# Tuning a minibinder against the CheW-like domain of CheA

The target is the CheW-like domain of chemotaxis protein CheA from Listeria innocua serovar 6a.

Target sequence: IIQSMLVATSERRYAVPLANVAEAITINPADIQHVHGKDLINYRETIIEVLDLGECFHETPLTDTDELLLLVVKNAKRTFGLIIKDIIGQREIVLKTLGGFFSESQIAFSGATILGDGRVVLILNLETF

Starting binder: SPPDLRLEERDGRYRIVDARGRSVPITREQVEELRRFARENRLSEDEFNWIISAIGVFGLRKQ

The predicted pose of the binder on its target:
Amino acid sequence: IIQSMLVATSERRYAVPLANVAEAITINPADIQHVHGKDLINYRETIIEVLDLGECFHETPLTDTDELLLLVVKNAKRTFGLIIKDIIGQREIVLKTLGGFFSESQIAFSGATILGDGRVVLILNLETF
Amino acid sequence: SPPDLRLEERDGRYRIVDARGRSVPITREQVEELRRFARENRLSEDEFNWIISAIGVFGLRKQ
Repeated sequence: IIQSMLVATSERRYAVPLANVAEAITINPADIQHVHGKDLINYRETIIEVLDLGECFHETPLTDTDELLLLVVKNAKRTFGLIIKDIIGQREIVLKTLGGFFSESQIAFSGATILGDGRVVLILNLETF
Repeated sequence: SPPDLRLEERDGRYRIVDARGRSVPITREQVEELRRFARENRLSEDEFNWIISAIGVFGLRKQ
């Protein structure tokens, strides 16, 4: 059982293990710098990469010119930001249904679950980001 | 729009392949676990294909 944050992208929902979440902040898209094929932003006097979470899976990226919601996350290697559409809420997730073979570092997901409305939600493995 | 990635089996080995022939390997065990999950939770073919595509898209970005 893990605590996770359920987030929405432009097209889907994903679960982010709460242990990986540092905070959620609002950013101005104009502050994103595009350097060597990476999107970067100044976060608390450090430079972090930002990724549109949905775009990582070929969803339509969020292109709002006003404000973007950034979920600041960390893994064993770095801190980085995930652009998301919304935070749905916190959820306890049982990881027994899509077990050990998806915990390997080459796959973006550590598991999957089914919400109360029947929708499948993939649980991110942020170590692979 | 969902990407057009497909699960291919050849000689007992699985790959997730895009329209241009690029591929990401996936183990037989991983495919079998995903299929079991899909059966137990009554996922549609579209939902199953989306999961396959999500794995493939992410893996191709890392190559």

Every structure and effect described here is a computed prediction, not a measurement.

## The aromatic side chains of helix 2 and the face of helix 1

Step 1 edits the binder's helix 2 with E47→D/W50→Y/F58→W. E47 only grazes target G118 and V120, W50 rests on target R12, Y14 and L122, and F58 sits among target F57, A108, T128 and F129. Predicted binding is on par with that of the running best, the starting design, which stays. D47 forms a salt bridge with target R12, Y50 hydrogen-bonds to target R12 and Y14, and W58 also reaches target C56, Q106 and I107. Helpful and harmful edits may be cancelling.

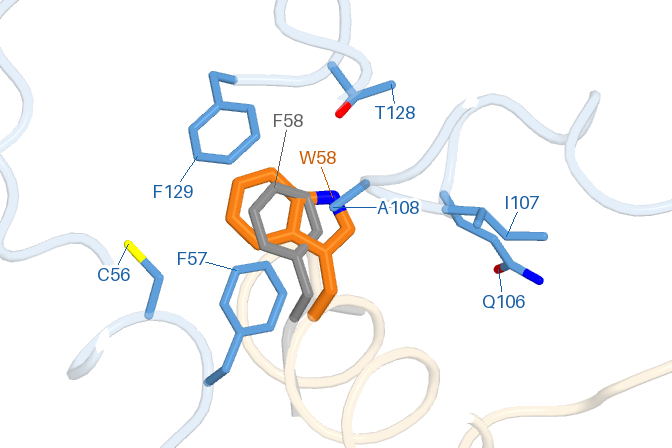
F58→W beside target C56, F57, I107 and F129, with the old side chain gray, the new one orange and target residues blue. The close-ups each come from a single predicted structure, whose polar contacts are dashed; the text counts only contacts that most of the models share.

Step 2 is E33→A/W50→H. Binder E33, in helix 1, lies against target F101, while W50 covers target R12, Y14 and L122. The predicted outcome against the running best is a loss. A33 hardly reaches the target, and H50 hydrogen-bonds to target R12 but leaves Y14 and L122. Both smaller side chains probably bury less surface, though neither can be blamed alone.

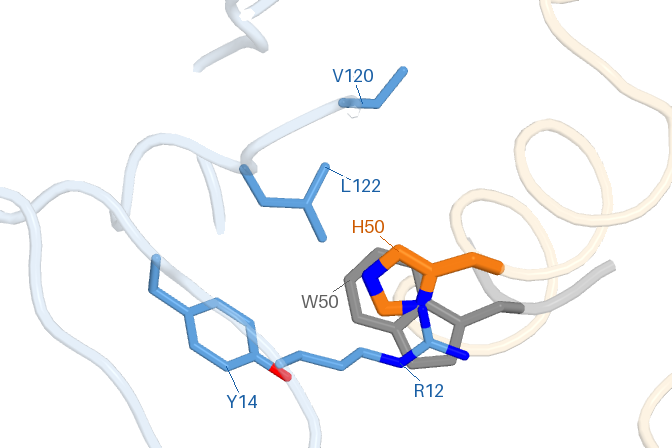
W50→H with target R12, Y14, V120 and L122.

Step 3, E33→F/N41→I, replaces helix 1 residues that touch target F101 and I114, respectively. It is predicted to yield a looser binder. F33 shifts to target T97, L98 and F102, and I41 meets target A112 instead of I114. The added hydrophobic surface apparently fails to make up for what one or both polar residues provide.

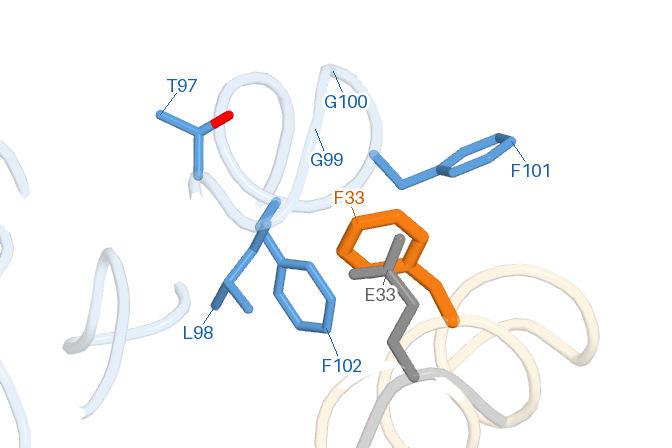
E33→F beside the target loop from T97 to F102.

## Along helix 2 and across to the target's F101 loop

Step 4 makes F58→W alone, at the binder site bordered by target F57, A108, T128 and F129. Predicted binding is slightly worse than that of the running best. W58 keeps those neighbours and adds target I107, while binder E33 loses target F101. The larger ring may shift the binder a little, and by itself it offers no advantage.

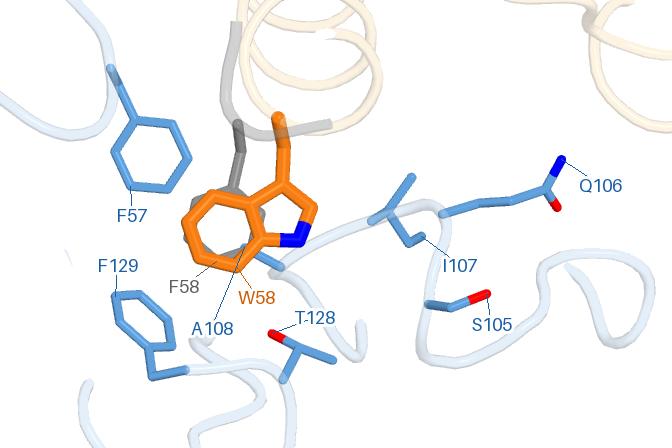
F58→W among target F57, I107, A108, T128 and F129.

Step 5, V57→E, changes a binder valine that leans on target F57 and H58. The computed outcome is a wash, so V57 stays. E57 keeps both contacts and hydrogen-bonds to target H58. The cost of drawing a charge partly out of water may offset the new bond.

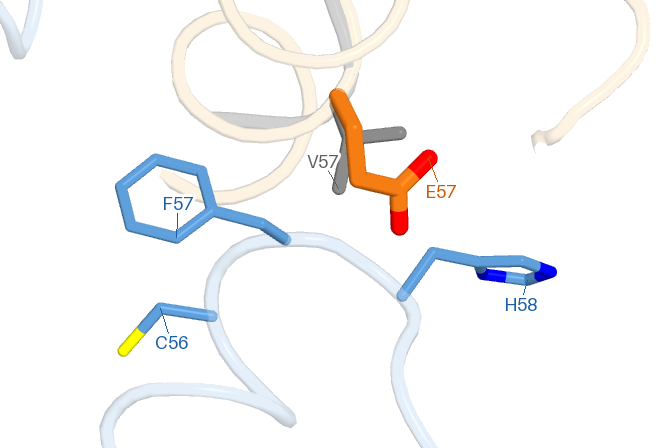
V57→E with target C56, F57 and H58.

Step 6 is W50→E/A54→N/I55→A, all in helix 2. W50 covers target R12, Y14 and L122, A54 meets target F57 and F109, and I55 meets target I107 and F109. The edits are predicted to yield a far looser binder. The complex cannot be modelled reliably, so there are no new contacts to read. Stripping the helix of much of its hydrophobic face is the likely cause.

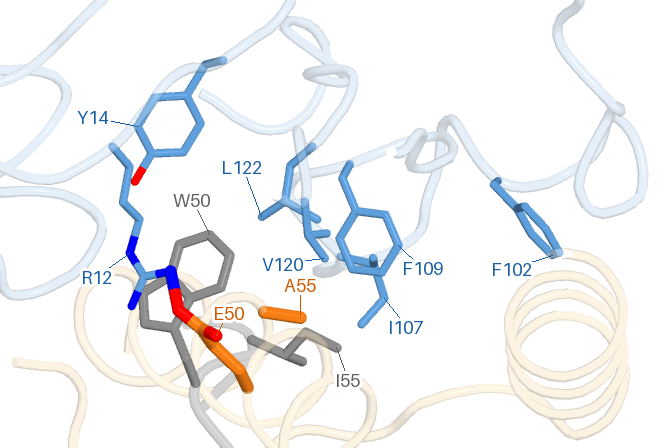
W50→E/I55→A with target R12, Y14, I107, F109 and L122.

Step 7, E33→Q, removes the charge from the binder residue beside target F101. Expected binding is on par with that of the running best, and the edit is not kept. Q33 still touches target F101, suggesting that charge matters little at this side-chain length.

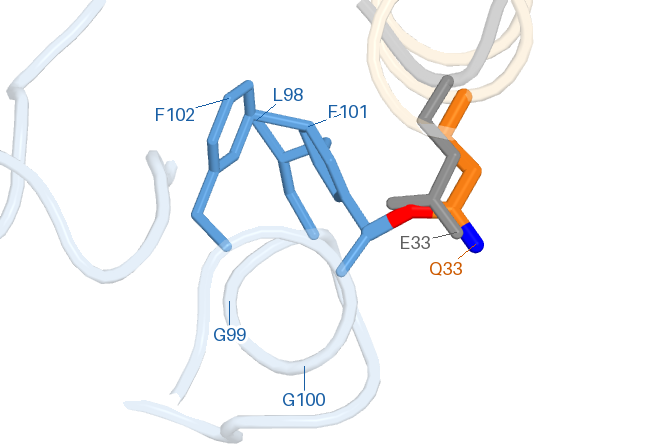
E33→Q beside the target loop from L98 to F102.

Step 8 makes W50→E alone, removing the ring that lies over target R12, Y14 and L122. The predicted result is a loss, though a smaller one than in step 6. E50 forms a salt bridge with target R12 but gives up Y14 and L122. A charge pair seems a poor substitute for a large aromatic ring here.

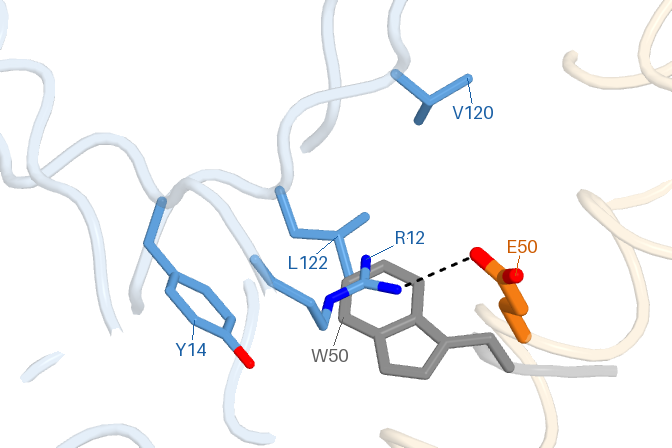
W50→E with target R12, Y14, V120 and L122.

Step 9 applies W50→Y/F58→W, still to the starting design. W50 touches target R12, Y14 and L122, and F58 touches target F57, A108, T128 and F129. The pair is predicted to yield a far tighter binder, which becomes the running best. Y50 lies against target R12, V120 and L122 and hydrogen-bonds to Y14, while W58 nestles among target I107, A108, T128 and F129.

Comparison with step 4 shows that Y50 helps when W58 is present, plausibly by combining ring packing with a well-placed hydroxyl. Whether it helps without W58 is untested. Step 1 differs only by E47→D, so that edit appears costly in this setting despite its salt bridge.

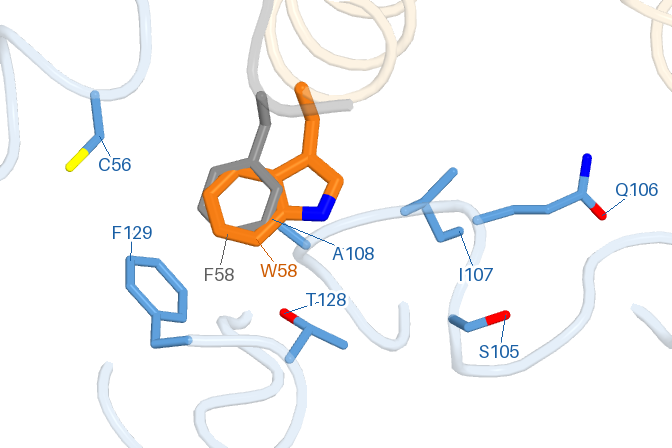
F58→W among target Q106, I107, A108, T128 and F129.

## Helix 1 against the target loop

Step 10 is E29→Y/F37→Q/I55→Y. In the new running best, E29 touches target F101, F37 touches target K96, L98 and A112, and I55 touches target F102, I107 and F109. Predicted binding is about level, and none of the edits is kept. Y29 moves to target E104, Q37 hydrogen-bonds to the backbone of target L98 and G99, and Y55 meets target F101 and I107. Binder Q30 loses its hydrogen bonds, so one set of interactions may simply replace another.

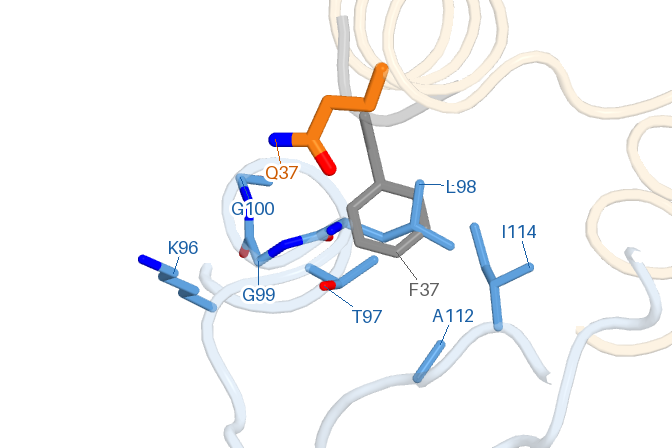
F37→Q with target K96, L98, G99 and A112.

Step 11, Q30→L, replaces a binder glutamine that touches target F101 and F102 and hydrogen-bonds to target Q106 and the F101 backbone. The modelled outcome is a gain, and L30 is carried forward. Leucine lies against target F101 without those bonds, while binder I51 regains target L122 and binder P3 meets target H58. Leucine may be cheaper to bury, or the binder may settle differently, but the local contacts alone do not explain the gain.

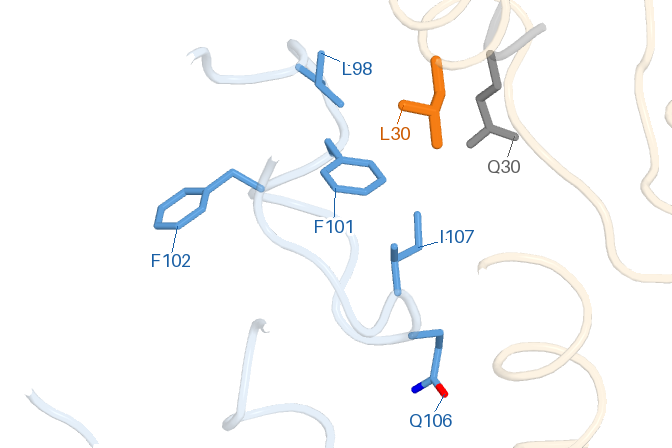
Q30→L with target F101, F102 and Q106.

Step 12, E33→D, shortens a binder side chain that now touches target G99 and hydrogen-bonds to the backbone of G99 and G100. It is predicted to yield a slightly tighter binder, the new running best. D33 keeps the bond to target G99 and touches L98. With one fewer rotatable bond, aspartate may give up less freedom in holding the loop.

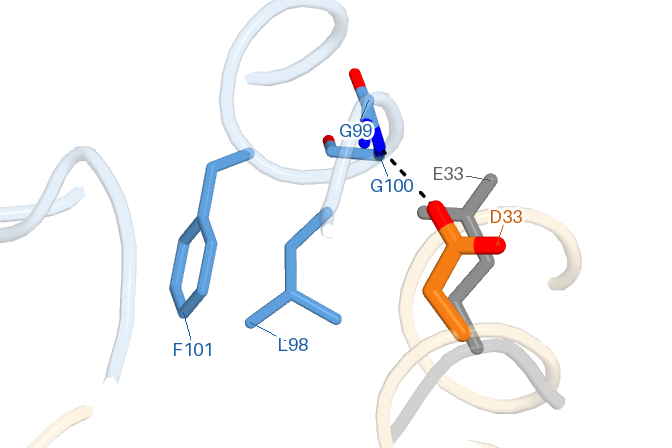
E33→D with target L98, G99, G100 and F101.

Step 13, D33→L, replaces that aspartate, which touches target L98 and bonds to the G99 backbone. Predicted binding is worse than that of the running best, so D33 stays. L33 contacts target L98 and F102, but its side chain cannot hydrogen-bond. Since the two residues have similar shapes, the exposed loop backbone probably prefers a polar partner.

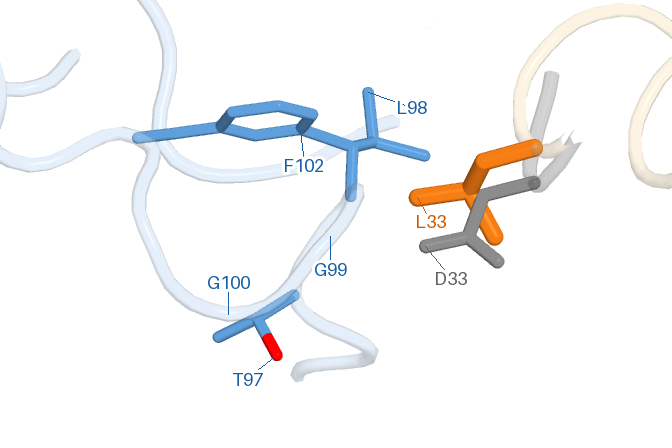
D33→L with target L98, G99, G100 and F102.

## The target's arginines and glycine-rich loop

Step 14 is L30→Q/E47→D/V57→A. L30 touches target G100 and F101, and V57 touches target F57 and H58. E47 forms a salt bridge with target R12, touches R119 and hydrogen-bonds to the V120 backbone. The predicted outcome is a slight gain, and all three edits enter the running best.

Q30 recovers its bonds to target F101 and Q106, D47 pairs with both target R12 and R119, and A57 keeps valine's neighbours. The added salt bridge may help, but no edit can take the credit alone. Q30 and D47 each fare worse in earlier comparisons, so their value may depend on the surrounding sequence.

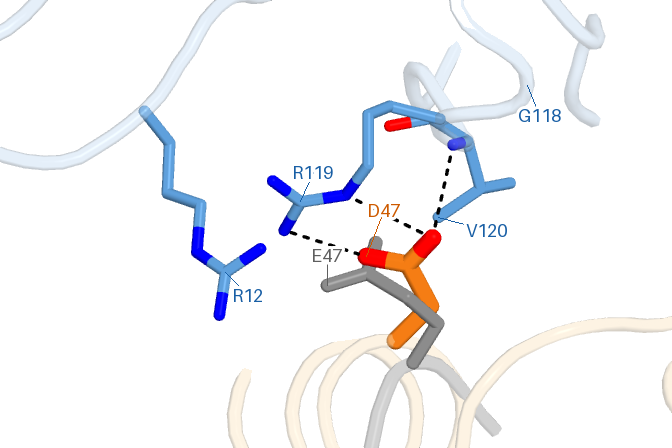
E47→D with target R12, G118, R119 and V120.

Step 15, D33→E, lengthens a binder residue that now touches target G99 and F101 and hydrogen-bonds to the G100 backbone. It is predicted to yield a looser binder and is dropped. E33 retains only the contact with target F101. As in step 12, the shorter acid seems better matched to the loop.

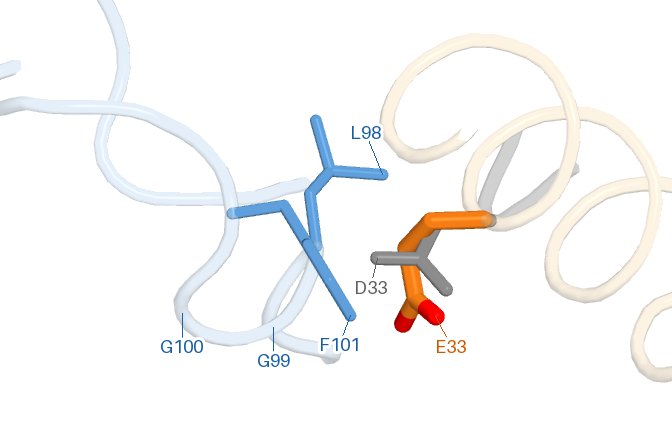
D33→E with target L98, G99, G100 and F101.

## The whole interface

The best design overall comes from step 14. It differs from the start by E33→D/E47→D/W50→Y/V57→A/F58→W and is predicted to bind far better, with a confidently modelled interface.

Final binder: SPPDLRLEERDGRYRIVDARGRSVPITREQVEDLRRFARENRLSEDDFNYIISAIGAWGLRKQ

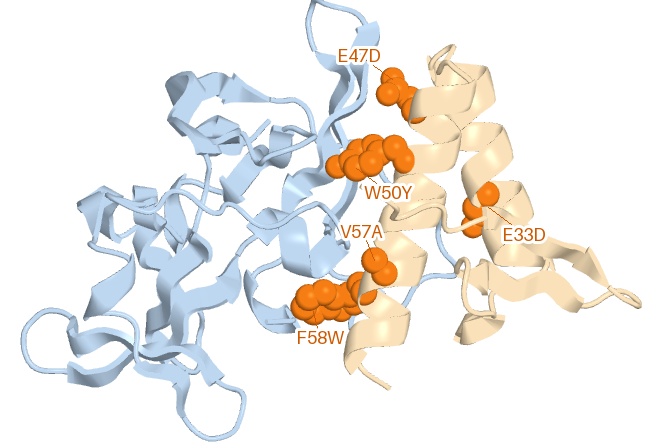
The final complex, with the target pale blue, the binder pale orange and side chains that differ from the start as orange spheres.

The predictions favor a largely hydrophobic face on the binder's helix 2. It carries tyrosine at 50, bonded to target Y14, paired with tryptophan at 58 near target I107 and F129. Between them, binder A54 and I55 cover target F109, F102 and I107. Binder D46 and D47 face target R12 and R119, although aspartate at 47 is not consistently preferred to glutamate. Binder position 57 appears tolerant.

On helix 1, the predictions favor a short acid at 33 that can bond to the backbone of target G99 or G100. Either leucine or glutamine at 30 can cover target F101, depending on context. Binder F37 lies against target L98 and A112, though it may be replaceable.

The choices to avoid, by these predictions, are hydrophobic residues at binder position 33, giving up the large aromatic ring at 50 for a charge pair, and stripping the nonpolar face of helix 2.